User: The target is a gamma-butyrobetaine hydroxylase-like N-terminal domain-containing protein from Verrucomicrobiota, possibly just one domain of it, and the binder is a 65-residue minibinder.

Target sequence: MPQLTPTNIQPIGSELAIAWSDGTESYLPLEALRRACPCAACGGEPDVLGRIIRPEVTYTPQSFVLKGFSVVGGYALQPSWADGHGTGLYTFPYLQRLAAEAASGQTP

Starting design: SIKEKFQENPEKYVEVIMAFAEEKGGGMSAEEAAEAFFRENGVENPQDISLYARYFKRLYEKLNS

Computed backbone of the complex, before any changes:
Amino acid sequence: MPQLTPTNIQPIGSELAIAWSDGTESYLPLEALRRACPCAACGGEPDVLGRIIRPEVTYTPQSFVLKGFSVVGGYALQPSWADGHGTGLYTFPYLQRLAAEAASGQTP
Amino acid sequence: SIKEKFQENPEKYVEVIMAFAEEKGGGMSAEEAAEAFFRENGVENPQDISLYARYFKRLYEKLNS
């Protein structure tokens, strides 16, 4: 099956709104998006001894303010945050998973 | 621009958009009201109008639940 691609991406309020190629929409809280950043600095990487060292990420209010974003190579979104962070590449399937997790977190 | 101001603080536009709809005679859904509002206030891209109007509908329903 062809991968869904975004047809429109707009920050609105505290969320990123994404319209997908199948006509569906996702709404991602910007804080959730930032905390899910998949880059090595946020997700960690093995040290010289092969152990996964998870960094302690320090956030400021600017960490959750979106300065901009780029679509990279037709497969991923790369946000730029007001705290200067911009190294995360969120593939379109990853964005869809994050959006599904955000939607399924509702309480009765 | 209206687009940028809405994106910065969409909640401030609930009263503005619903008053716009009432001035037009009422009878519009929240989504229809937002579509008409954005079209009349200079948002030209139909994809932006659609995304903003659907966001507004979701916001309006949340606030009136």

How does the binder sit?

Expert: All structures and binding outcomes here are computed, and none is measured. The binder lies against a patch made mostly of strands. From its first helix, F6 rests on the target's I12, while Q7 hydrogen-bonds to the target's Q10 and the backbone of P11 and G13. The binder's P10, in helix 2, covers the target's I12 and G13.

Helix 4 supplies the rest. Its Q47 and D48 hydrogen-bond to the target's N8, and D48 and Y52 to the target's Q10. Binder L51 nestles among the target's N8, Q10, A17 and E25. Binder Y55 lies against the target's I12 and Y27 and hydrogen-bonds to its E15. Binder R54 and R58 form salt bridges with the target's E25 and E15, respectively.

User: Taking the starting design as the current lead, a mutant with P10A and R58K binds about equally well. True or false?

Expert: False; it is predicted to bind far worse and has no reliable placement on the target. Alanine offers less surface than proline to the target's I12 and G13. Lysine keeps arginine's charge but has less reach toward the target's E15. Either substitution could be responsible.

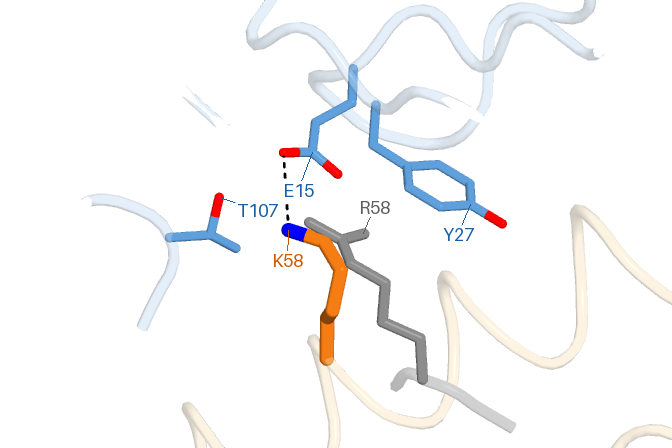
R58K near the target's E15, Y27 and T107, with the old side chain gray, the new one orange and target residues blue. The close-ups each come from a single predicted structure, whose polar contacts are dashed; the text goes by what most predictions agree on, which may be fewer bonds.

User: Is binding better after R58E, or not?

Expert: Not. The prediction is much worse, with no dependable pose. Arginine pairs with the target's E15 and leans on its Y27. Glutamate would put a negative charge beside E15, probably turning attraction into repulsion.

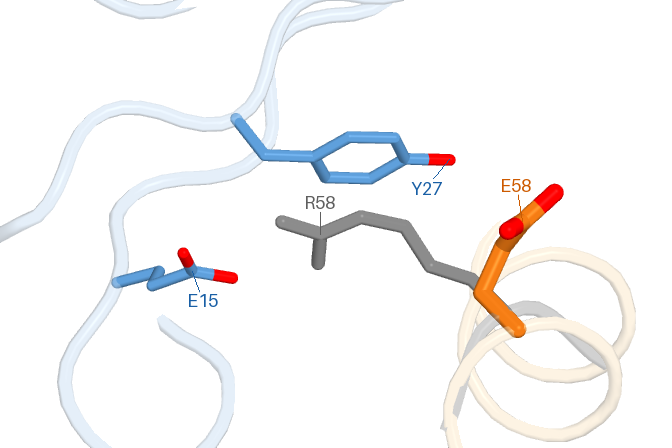
R58E with the target's E15 and Y27.

User: With L51S and R58I, is binding tightened or loosened?

Expert: Greatly loosened, by the look of the prediction, and the binder's position becomes uncertain. Serine is too small to fill leucine's place over the target's A17, and isoleucine cannot form a salt bridge with its E15. Their shares of the damage can't be separated.

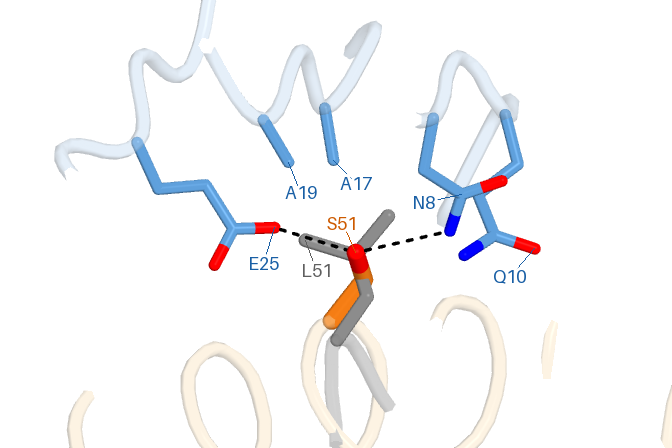
L51S among the target's N8, Q10, A17, A19 and E25.

User: How does Q7N look for binding?

Expert: Poor; predicted binding deteriorates. Asparagine keeps the hydrogen bond to the target's P11 backbone but loses those to its Q10 and G13. The binder's P10 also leaves the target's I12, and binder Y55 loses its bond to the target's E15. An amide one carbon shorter seems unable to hold this network together.

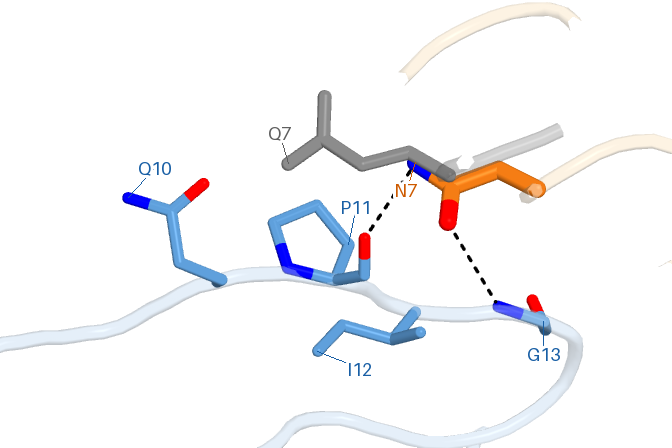
Q7N beside the target's Q10, P11, I12 and G13.

User: The Q47S mutant and the current lead bind about equally. True or false?

Expert: True, about equally in the prediction, so the lead stays. Binder position 47 bonds to the target's N8 through its backbone, which serine preserves. Serine adds another hydrogen bond to N8, without evident benefit.

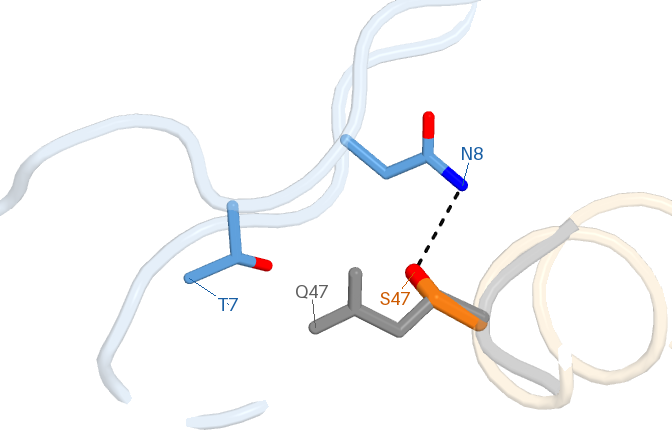
Q47S next to the target's T7 and N8.

User: Does Y55H improve binding, or not?

Expert: It doesn't; computed binding is worse. Like tyrosine, histidine touches the target's I12 and Y27 and hydrogen-bonds to its E15, so the contacts don't explain the drop. Its smaller, more polar ring may cover that surface less well.

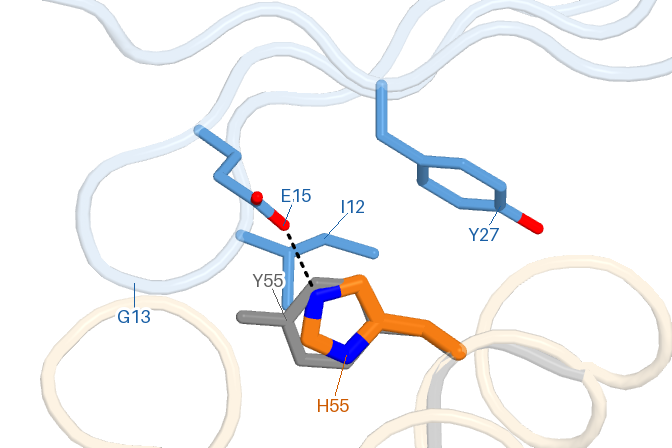
Y55H with the target's I12, G13, E15 and Y27.

User: Do Y55K and R58E together tighten or loosen binding?

Expert: They are predicted to loosen it sharply, and no trustworthy arrangement emerges. R58E does comparable harm alone, so this says little about lysine at 55, except that it fails to compensate.

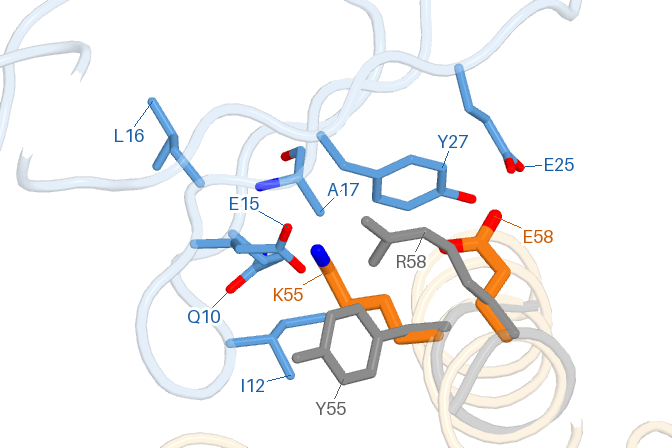
Y55K and R58E, laid onto the earlier design's pose, near the target's I12, E15 and Y27.

User: What is the outlook for Y55F with R58I?

Expert: Very poor; modelled binding falls steeply. Phenylalanine lies against the target's I12, E15 and Y27, and isoleucine still touches Y27. But the tyrosine's hydrogen bond and the arginine's salt bridge to E15 both disappear. Nonpolar contact appears a poor replacement for partners to that carboxylate, though neither substitution is isolated.

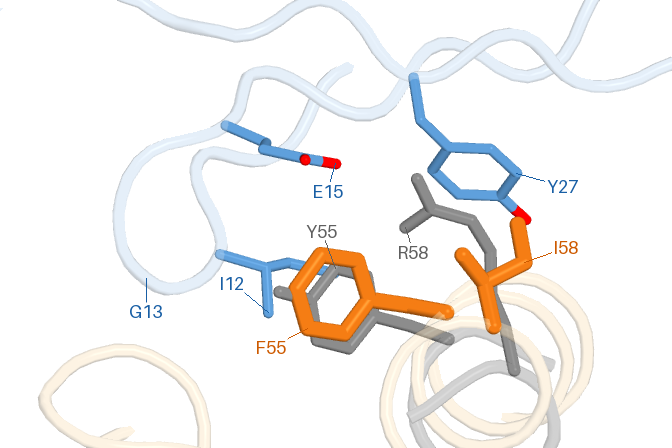
Y55F and R58I with the target's I12, G13, E15 and Y27.

User: A mutant carrying F20W and Y52H binds about as well as the current lead. True or false?

Expert: False; it is predicted to bind better and becomes the current lead, with both substitutions carried forward. Histidine keeps tyrosine's contact with the target's Q10 and I12 but drops the hydrogen bond to Q10, while binder Q7 gains contact with I12. Position 20, in binder helix 2, has no lasting target contact with either side chain. The smaller ring at 52 might fit better, or tryptophan might steady the fold, but neither can be credited alone.

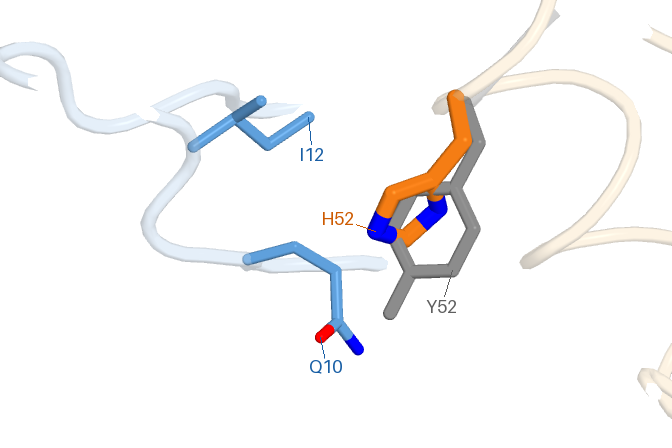
Y52H against the target's Q10 and I12.

User: Is binding better after E61A, or not?

Expert: Not better; the prediction is essentially unchanged, and the substitution isn't kept. Neither glutamate nor alanine at this helix 4 position engages the target consistently, which probably explains the indifference.

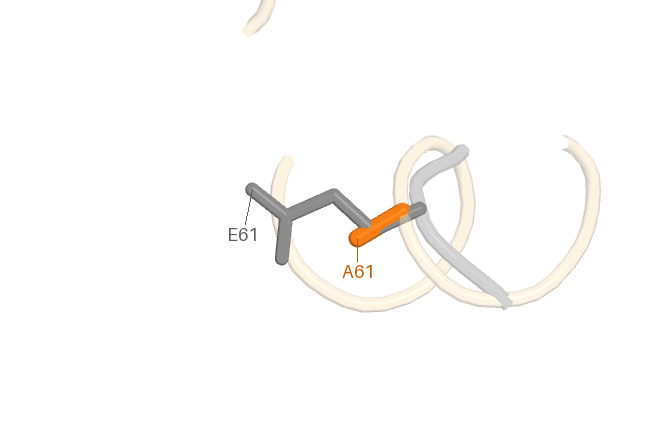
E61A, with no target residue close enough to draw.

User: With R58L, is binding tightened or loosened?

Expert: Loosened, going by the prediction. Leucine still touches the target's Y27, but the salt bridge to its E15 goes, as does binder Y55's hydrogen bond there. The binder's P10 loses the target's I12, and binder Q47 loses its backbone bond to the target's N8. New contacts, including hydrogen bonds from binder Q47 and S50 to the target's T7 and E25, don't make up the difference. This suggests that position 58 contributes more than bulk.

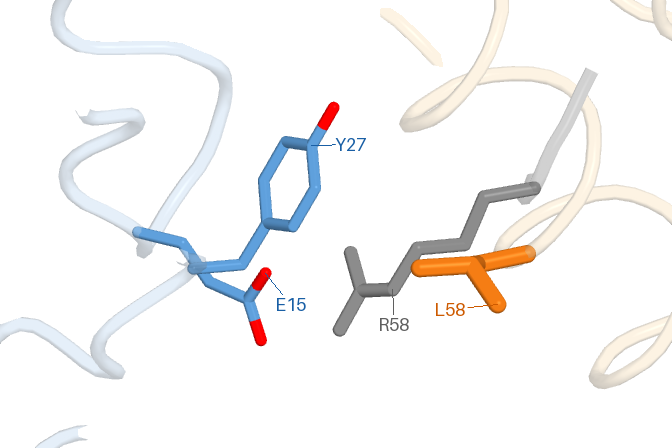
R58L beside the target's E15 and Y27.

User: How do P10S and Y55L look together?

Expert: Very poor; predicted binding drops heavily, and the binder finds no convincing position. Serine puts a small polar group where proline covers the target's I12 and G13. Leucine lacks tyrosine's ring and its hydroxyl for the target's E15. Both alter the cover over I12, and either could matter.

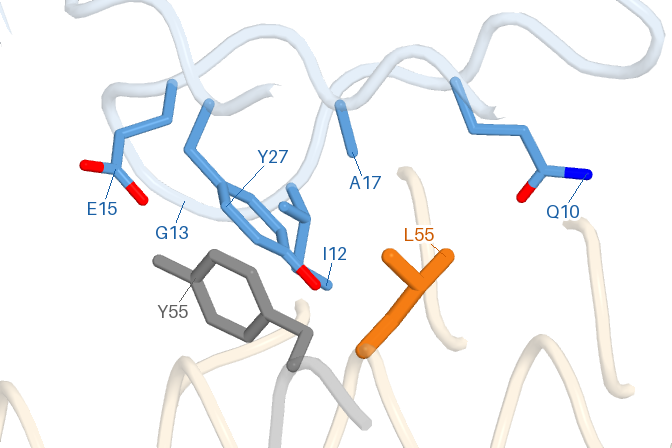
Y55L near the target's I12, E15 and Y27.

User: The F6V mutant and the current lead bind about equally. True or false?

Expert: False; the mutant is expected to bind worse. Phenylalanine reaches the target's I12, whereas valine makes no stable contact with the target. Binder Y55's hydrogen bond to the target's E15 is lost too. Valine is hydrophobic but apparently too short.

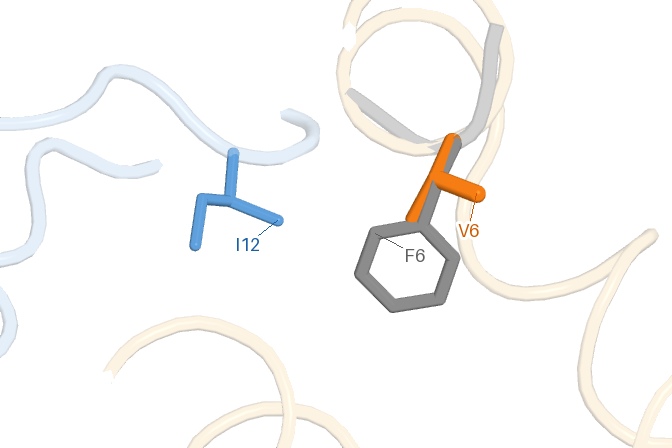
F6V with the target's I12.

User: Is binding better after P10G and H52Y, or not?

Expert: Not. It is computed to be far worse, with no credible binding pose. Glycine removes the proline ring from the target's I12 and G13 and makes the backbone more flexible. Since the starting design accommodates tyrosine at 52, against the target's Q10 and I12, glycine is the likelier cause, though that is an inference.

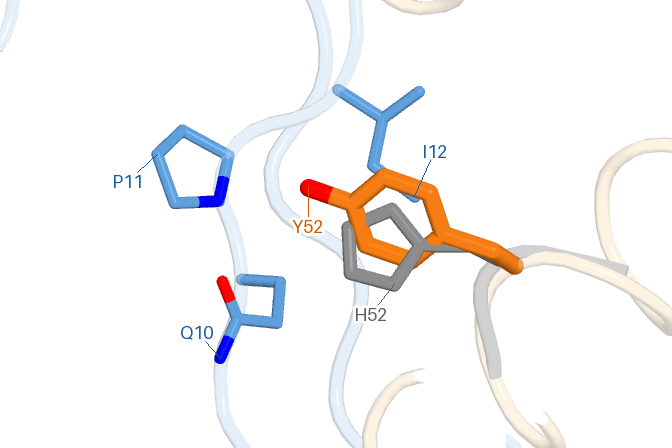
H52Y near the target's Q10, P11 and I12.

User: With K3R and L51F, does binding tighten or loosen?

Expert: It loosens in the prediction. Binder position 3 only grazes the target's Q10, as lysine or arginine. Phenylalanine keeps leucine's contacts and extends to the target's I18 and A19, but binder Q47 and D48 lose their hydrogen bonds to the target's N8, and D48 its bond to Q10. The larger ring may push that end of helix 4 away, although K3R can't be ruled out.

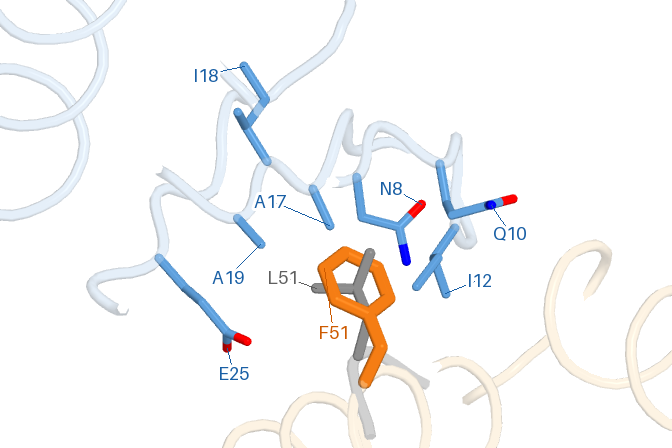
L51F among the target's N8, Q10, A17, I18, A19 and E25.

User: How does K5A look for binding?

Expert: Unremarkable, with predicted binding about the same, so the lead stands. This helix 1 position stays clear of the interface as lysine or alanine, and its charge seems dispensable.

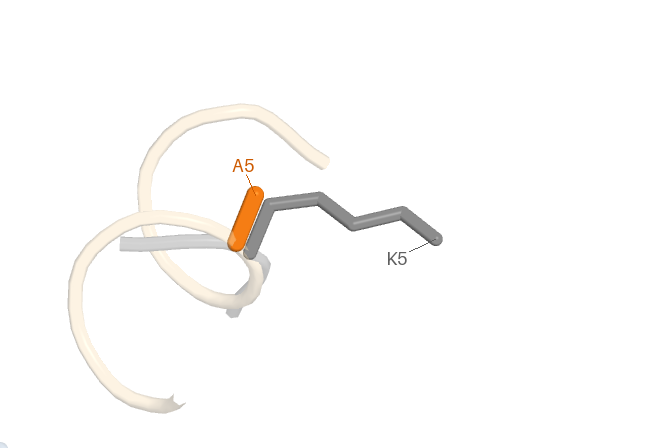
K5A, which has no target residue near enough to show.

User: The R54K mutant binds about as well as the current lead. True or false?

Expert: False; it is predicted to bind better and takes over as the current lead. Lysine keeps arginine's contact and salt bridge with the target's E25, while binder L51 no longer touches E25. The contacts offer no clear reason for the gain, though lysine's smaller charged tip may fit more comfortably.

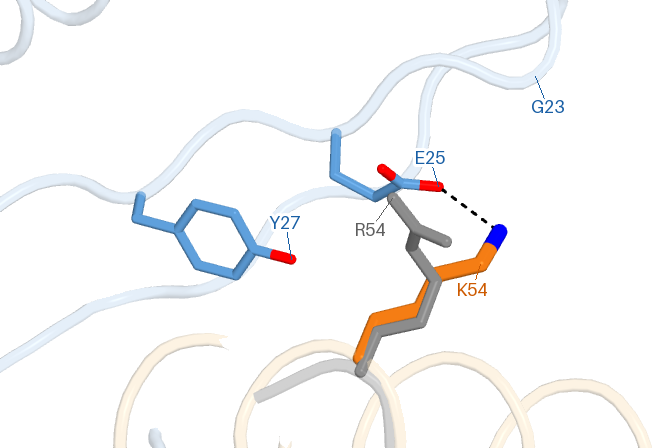
R54K with the target's G23, E25 and Y27.

User: Which design comes out best overall?

Expert: The one carrying F20W, Y52H and R54K. It is predicted to bind far better than the starting design, and its interface is modelled with confidence.

Final design: SIKEKFQENPEKYVEVIMAWAEEKGGGMSAEEAAEAFFRENGVENPQDISLHAKYFKRLYEKLNS

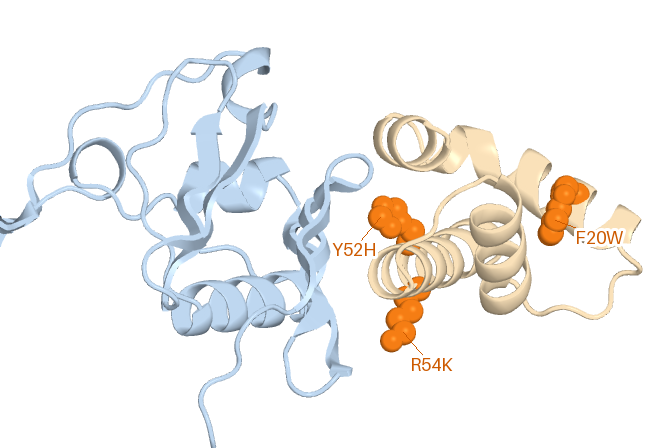
The final complex, with the target pale blue, the binder pale orange and side chains that differ from the start as orange spheres.

User: So what does this target want from a binder?

Expert: The predictions favor enclosing the target's I12 with rings: the binder's F6, P10, H52 and Y55. Smaller residues at 6 or 55 fare worse. So does every mutant lacking the binder's P10, although each carries a second substitution. Histidine at 52 is favored in company with W20.

They also favor positive partners for the target's glutamates: lysine at binder position 54 for E25, and arginine at 58 for E15, backed by Y55's hydroxyl. Acidic or purely hydrophobic residues at 58 are best avoided.

Near the target's N8 and Q10, the favored binder keeps the full length of Q7, the hydrogen bonds of D48 and a medium-sized leucine at 51, where smaller and larger replacements both appear only in poorer double mutants. Binder positions 5, 47 and 61 tolerate the substitutions tried. Extra contacts alone bring no assured gain in predicted binding, especially when they come at the cost of the bonds to the target's N8, Q10 or E15.